# Changes to a minibinder against a DUF4177 domain-containing protein

Target, from Actinopolyspora righensis (possibly one domain of the protein): MGFLSRTKESKIGSEAQQAYDNGQTRFAARLNFPMTHHGLSGEIPDWSKQIEAIERIGWRCEFFSVAQDFKGRPEAYLLFGRD

Starting binder, 77 residues: DSPYRTVVVKSEKGNEYQLTFSKKGRLVNLLLIRVKDYDSKKNYIVSARRDKKDPNKYTITLRRGDEVLDEFEYKVR

The predicted pose of the binder on its target:
């Protein structure tokens, strides 16, 4: 998890940058539960880092939705706008 | 030391939610960690919508299938 997880400004970050540069006013993203995350810890650090990366471009998360099945893997659906 | 602040919020209905905020007070993680009368045959969706007038205010909604089980506001300090 360590070194490789730090290089993940990732496909989603690039897509967010392209959408921003193209003048889009909304950006929608889906975040999967990381394949290497085995525990059901509260925080999912990859999500936090990815959201911050998207917001650093200039996006602002307006809606954050998480589908949770306590037996399955949670998925997050995010809608970003611009301020 | 983590740049994030994580809080556990217990609603008046007894459900517990984990919210994680950045140093700028923006929600970066959201999880349902306890629900009263859990039904393993249903899907649960927890959502947070940021208020347009007060960027530190979020409306948290918990749904089970098409039923709203819980809804409340949380203001980041």
């Amino acid at each position: 998890m360590g070194f490789l997880s730090r290089t993940k400004e990732s496909k989603i970050g690039s897509e967010a940058q392209q959408a921003y540069d193209n003048g889009q006013t909304r950006f929608a993203a889906r975040l999967n539960f990381p394949m290497t995350h085995h525990g059901l810890s509260g925080e999912i650090p990859d999500w936090s880092k990815q959201i911050e990366a998207i917001e650093r471009i200039g996006w602002r998360c307006e809606f954050f939705s998480v589908a949770q099945d306590f037996k399955g893997r949670p998925e997050a659906y995010l809608l970003f706008g611009r301020d | 030391d983590s740049p994030y602040r994580t809080v556990v919020v217990k609603s008046e209905k007894g459900n517990e939610y984990q919210l994680t905020f950045s140093k700028k007070g923006r929600l970066v993680n959201l999880l349902l960690i306890r629900v009263k009368d859990y039904d393993s045959k249903k899907n649960y969706i927890v959502s947070a919508r940021r208020d347009k007038k007060d960027p530190n205010k979020y409306t948290i909604t918990l749904r089970r299938g098409d039923e709203v089980l819980d809804e409340f506001e949380y203001k980041v300090r």

The target site comprised a loop (L40 to I44), a helix bearing W47, S48, E52 and E55, and a strand (R60 to Q68) followed by F70. The binder's fourth strand paired backbone to backbone with that strand, while its third lay against target I44, W47, F64 and V66.

Structures and binding outcomes alike were predictions from a modeled interface, not measurements. Each step started from the baseline, the best design up to that point.

## Step 1: L32E

Binder L32, in the third strand, hydrogen-bonded through its backbone to target Q68. Predicted affinity was lower with glutamate. The variant could not be placed reliably, and a backbone bond did not explain why the side chain mattered.

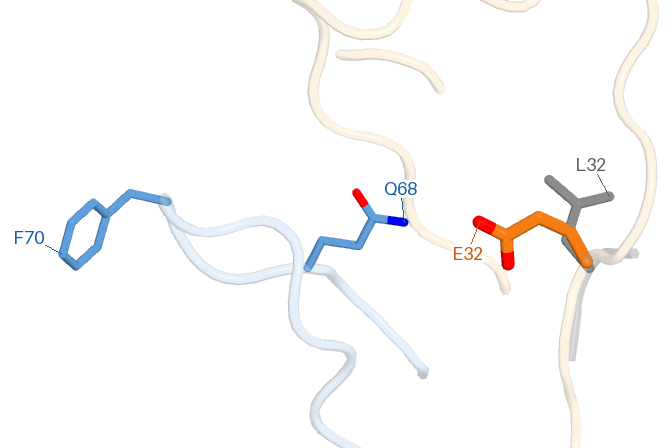
L32E near target Q68 and F70, with the old side chain gray, the new one orange and target residues blue. These views use one predicted model apiece and draw its polar contacts as dashes; the text follows the consensus of the predictions, so the two can differ.

## Step 2: Q18F

In the binder's second strand, Q18 rested on target G42 and hydrogen-bonded to its backbone. Phenylalanine was predicted to be severely damaging. No dependable binding mode emerged; the ring could not supply that bond and may have crowded the loop.

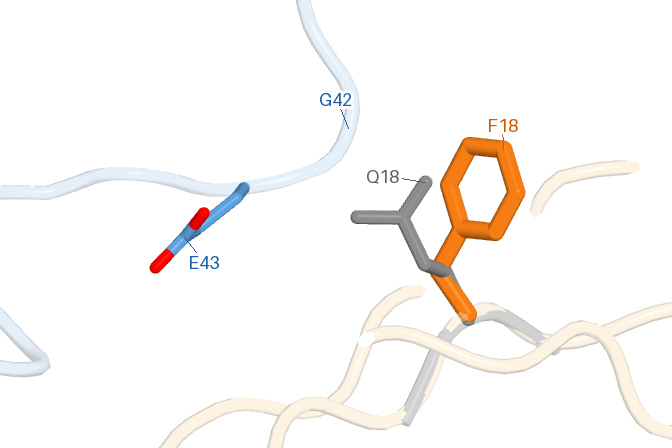
Q18F laid onto the earlier pose, with target G42 and E43.

## Step 3: S22I

Binder loop residue S22 only grazed target E52. Isoleucine was computed to be highly unfavorable. The binder's placement became uncertain, perhaps because a bulky hydrocarbon suited the neighboring carboxylate poorly.

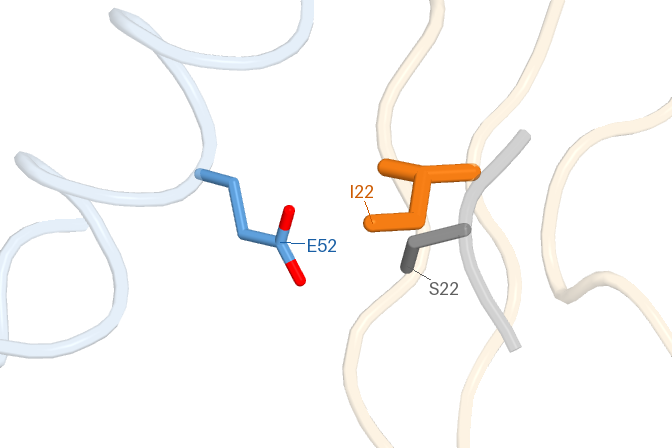
S22I beside target E52.

## Step 4: N29I

From the binder's third strand, N29 touched target W47 and hydrogen-bonded to S48 and the I44 backbone. With isoleucine, predicted affinity was far lower. The model offered no trustworthy arrangement, though a branched side chain may have been too bulky here.

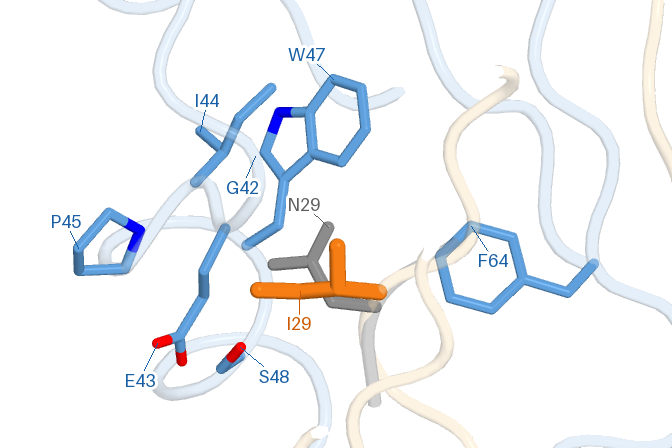
N29I laid onto the earlier pose, with target I44, W47, S48 and F64.

## Step 5: R26K+Y38W

Both changes fell in binder loops: R26 formed a salt bridge with target E55 and lay against the like-charged R60, while Y38 contacted target F70. The pair was expected to hurt, so the starting design remained the baseline. The complex was poorly defined, and neither change could be singled out.

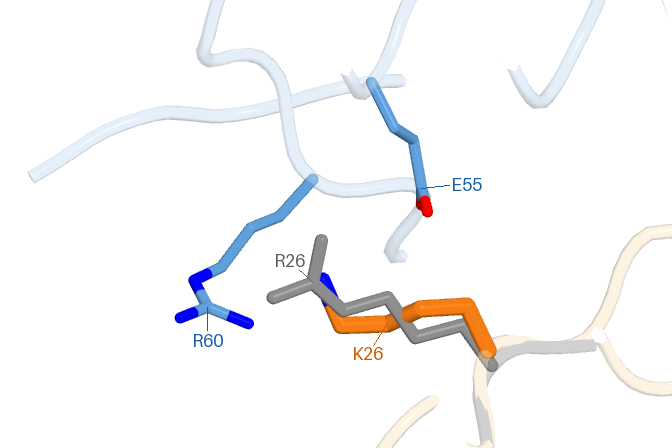
R26K with target E55 and R60.

## Step 6: L31Q+R50M

Binder L31, in the third strand, sat against target I44 and P74. In the fourth, R50 formed a salt bridge with target D83 and hydrogen-bonded to the C61 and E62 backbones. Predicted affinity was higher, and the pair became the baseline.

Q31 made only light contacts, including target L40 and I44. M50 kept the E62 backbone pairing and lay along target R60 and E62, while binder R26 took up a bond to the C61 backbone. Binder N29, L30 and R49 each lost an interaction. Methionine may have suited the positive R60 better than arginine did, but its contribution was not isolated.

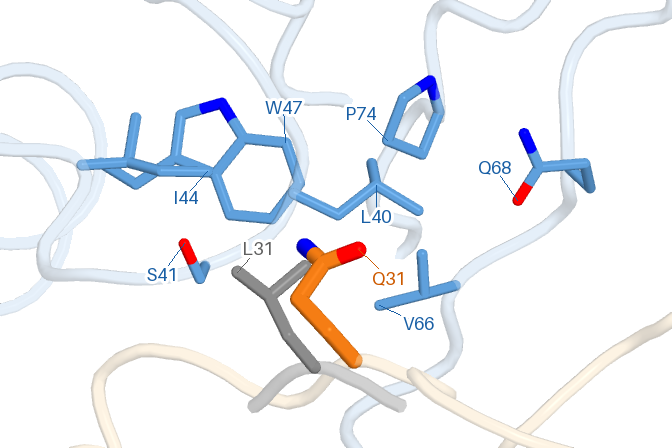
L31Q among target L40, I44, W47, V66, Q68 and P74.

## Step 7: S22T

Binder S22 still made only glancing contact with target E52. Threonine was computed to be favorable and was carried forward. It settled against E52, and binder V35 and R49 gained contact with target F70 and F63, respectively. Unlike isoleucine, threonine added little bulk and kept the hydroxyl, a plausible fit beside an acid.

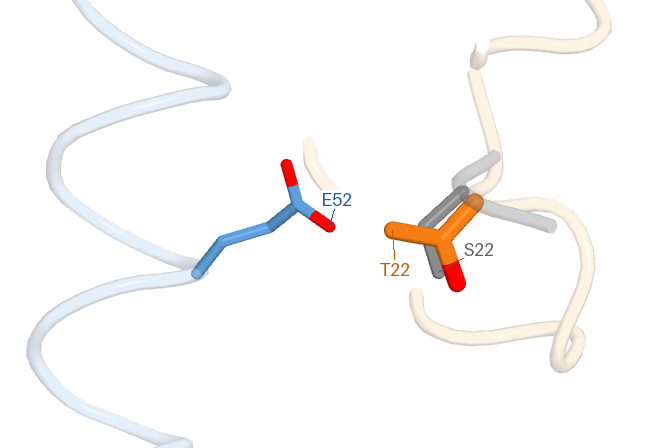
S22T beside target E52.

## Step 8: T6V

T6, in the binder's first strand, hydrogen-bonded to target E43. Valine was expected to hurt badly. No reliable complex resulted; since valine has nearly the same shape, the missing hydroxyl was the likely cause.

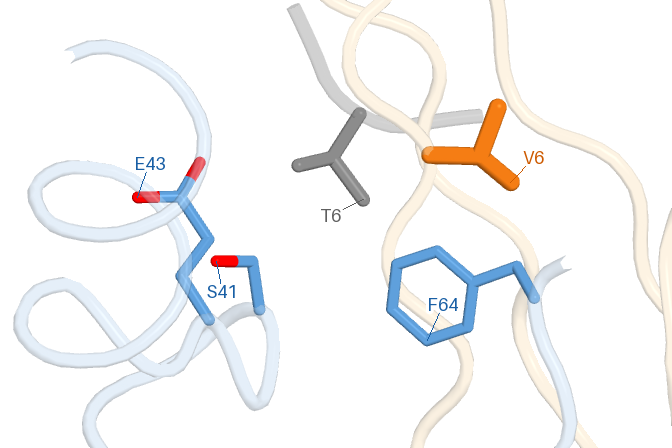
T6V laid onto the earlier pose, with target S41, E43 and F64.

## Step 9: T6S

The same threonine, bonded to target E43, was next changed to serine. Predicted affinity was lower. S6 held no lasting target contact, and binder Q31 traded a hydrogen bond with target Q68 for one with the G42 backbone. Threonine's methyl probably helped orient its hydroxyl toward E43.

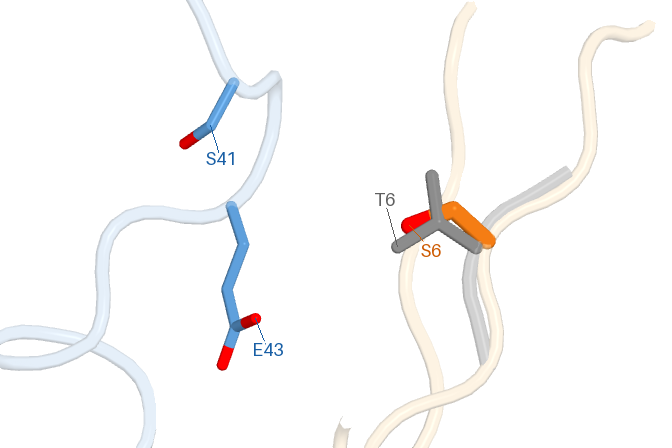
T6S with target S41 and E43.

## Step 10: S2K

Near the binder's N terminus, S2 brushed target E43. Lysine was predicted to be tolerated, with about the same affinity, and was not kept. It found no steady partner, suggesting that a positive charge on this loop gained little from the nearby acid.

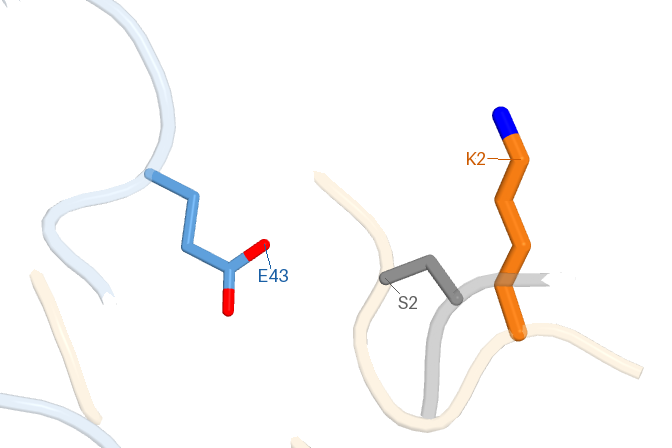
S2K near target E43.

## Step 11: L30V

Binder L30, in the third strand, leaned on target F64. Valine was computed to be unfavorable. It still reached F64, and binder I45 gained contact with target A67, but the shorter side chain probably covered the hydrophobic patch less fully.

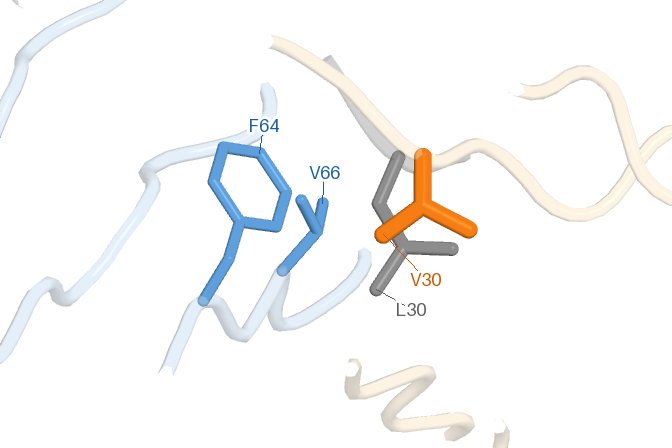
L30V with target F64 and V66.

## Step 12: Y4D+K52H

Of these binder loop residues, Y4 lay against target S48 and E52 and hydrogen-bonded to E52, whereas K52 had no persistent contact. The combination was predicted to be damaging. D4 touched target E43 and bonded to S48, but brought negative charge close to E52; binder H52 stayed uninvolved. Repulsion and loss of the ring were plausible causes, although the changes were not separated.

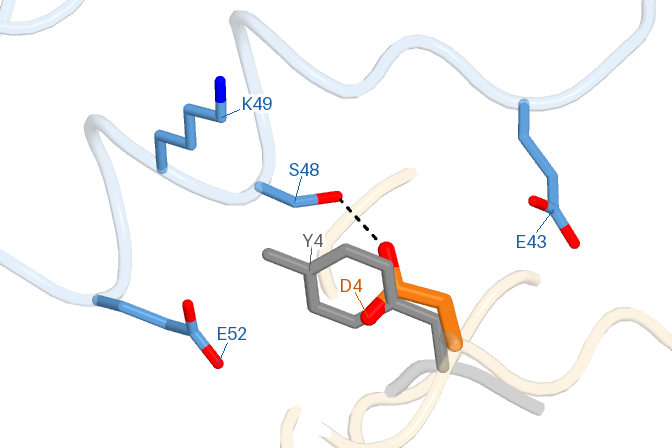
Y4D among target E43, S48, K49 and E52.

## Step 13: I45V

In the binder's fourth strand, I45 skimmed target S65, V66 and A67. Predicted affinity was essentially unchanged with valine, and the baseline kept isoleucine. The same faint contacts remained, so the extra carbon apparently contributed little.

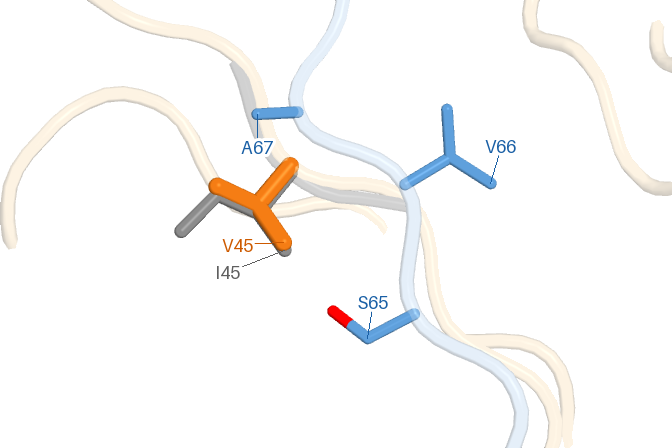
I45V alongside target S65, V66 and A67.

## Step 14: N29G

Binder N29 now rested on target I44 and W47 without its original hydrogen bonds. Glycine was predicted to be advantageous and entered the baseline. G29 itself scarcely met target S48 and F64, but the binder's V28 backbone gained a bond to S48, L30 regained target V66, and T6 pressed against target E43. Binder Q31 lost its bond to Q68. Removing the side chain may have let the third strand seat more closely.

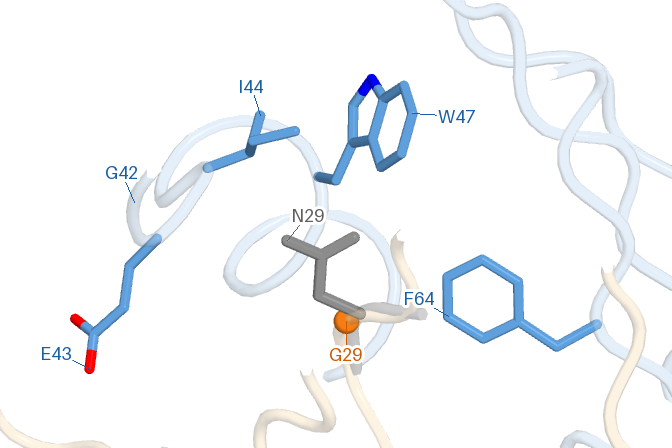
N29G with target G42, E43, I44, W47 and F64.

## Step 15: L30V

On this baseline, binder L30 contacted both target F64 and V66. Predicted affinity was far lower with valine. V30 reached only F64, and binder Q31 lost a hydrogen bond to the target L40 backbone. The penalty exceeded that in step 11, probably because there was now a V66 contact to lose.

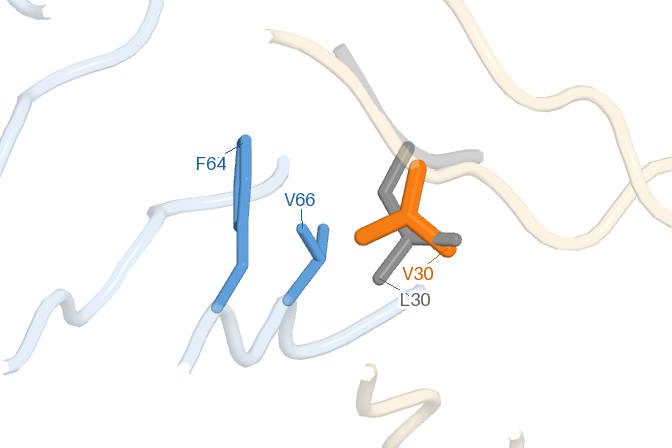
L30V beside target F64 and V66.

## Step 16: G29M+Q31L

In the binder's third strand, G29 made minimal contact, while Q31 touched target I44 and bonded to the L40 backbone. Together the changes were computed to be strongly unfavorable. M29 met target I44 and W47, and L31 met P74, but binder T6 lost its hold on E43 and V28 its bond to S48. Methionine may have wedged the surfaces apart, and leucine lacked glutamine's amide; either could have contributed.

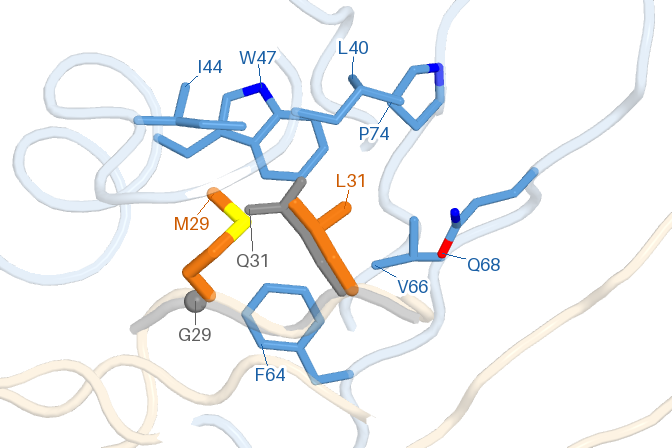
G29M+Q31L among target L40, I44, W47, F64 and P74.

## Step 17: Q18A+R26L

Binder Q18 bonded to the target G42 backbone, and R26 engaged target E55, R60 and the C61 backbone. This pair was expected to hurt and was dropped. A18 and L26 still touched G42 and R60, respectively, without the polar interactions. Binder Y4, T20 and P55 gained contacts, while T6 lay less snugly on target E43 and Q31 lost its L40 bond. The lost polar bonds likely outweighed the gains, with each change's share unknown.

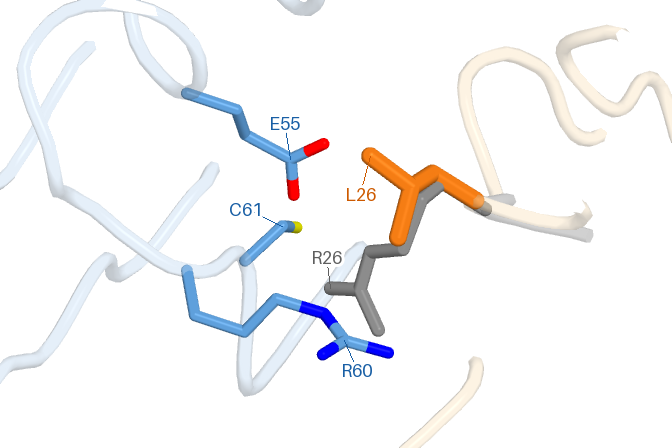
R26L with target E55, R60 and C61.

## The final design and what the target wants

The best design came from step 14 and carried S22T+N29G+L31Q+R50M. Its interface was confidently modeled, and its predicted affinity was far higher than at the start.

Final binder: DSPYRTVVVKSEKGNEYQLTFTKKGRLVGLQLIRVKDYDSKKNYIVSARMDKKDPNKYTITLRRGDEVLDEFEYKVR

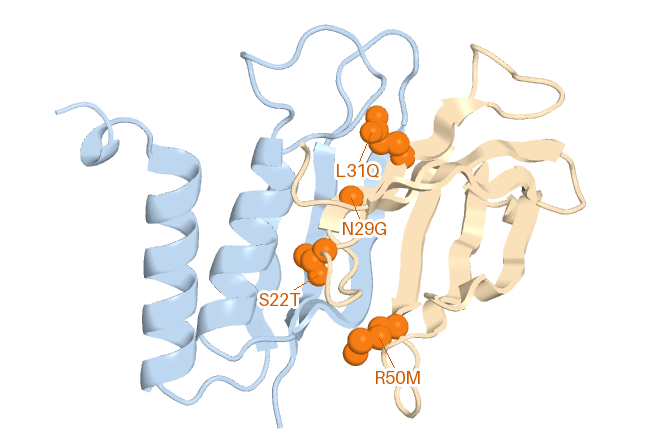
The final complex, with the target pale blue, the binder pale orange and side chains that differ from the start as orange spheres.

The predictions favored a binder whose residues 44 to 50 paired with the target strand from E62 to Q68, beside a closely seated third strand. There they preferred glycine at 29 and a leucine at 30 long enough to span target F64 and V66. Glutamine at 31 and methionine at 50 were favored as a pair.

Around that core, the preferred binder side chains could form polar bonds: threonine at 6 for target E43, tyrosine at 4 and threonine at 22 beside E52, glutamine at 18 for the G42 backbone, and arginine at 26 for E55. The evidence for 4 and 26 came only from paired changes. Binder positions 2 and 45 tolerated the substitutions tried.

The predictions argued against large hydrophobic residues at binder positions 18, 22 and 29, shortening L30, removing either the hydroxyl or the methyl of T6, and placing an acid at 32 or, less certainly, at 4.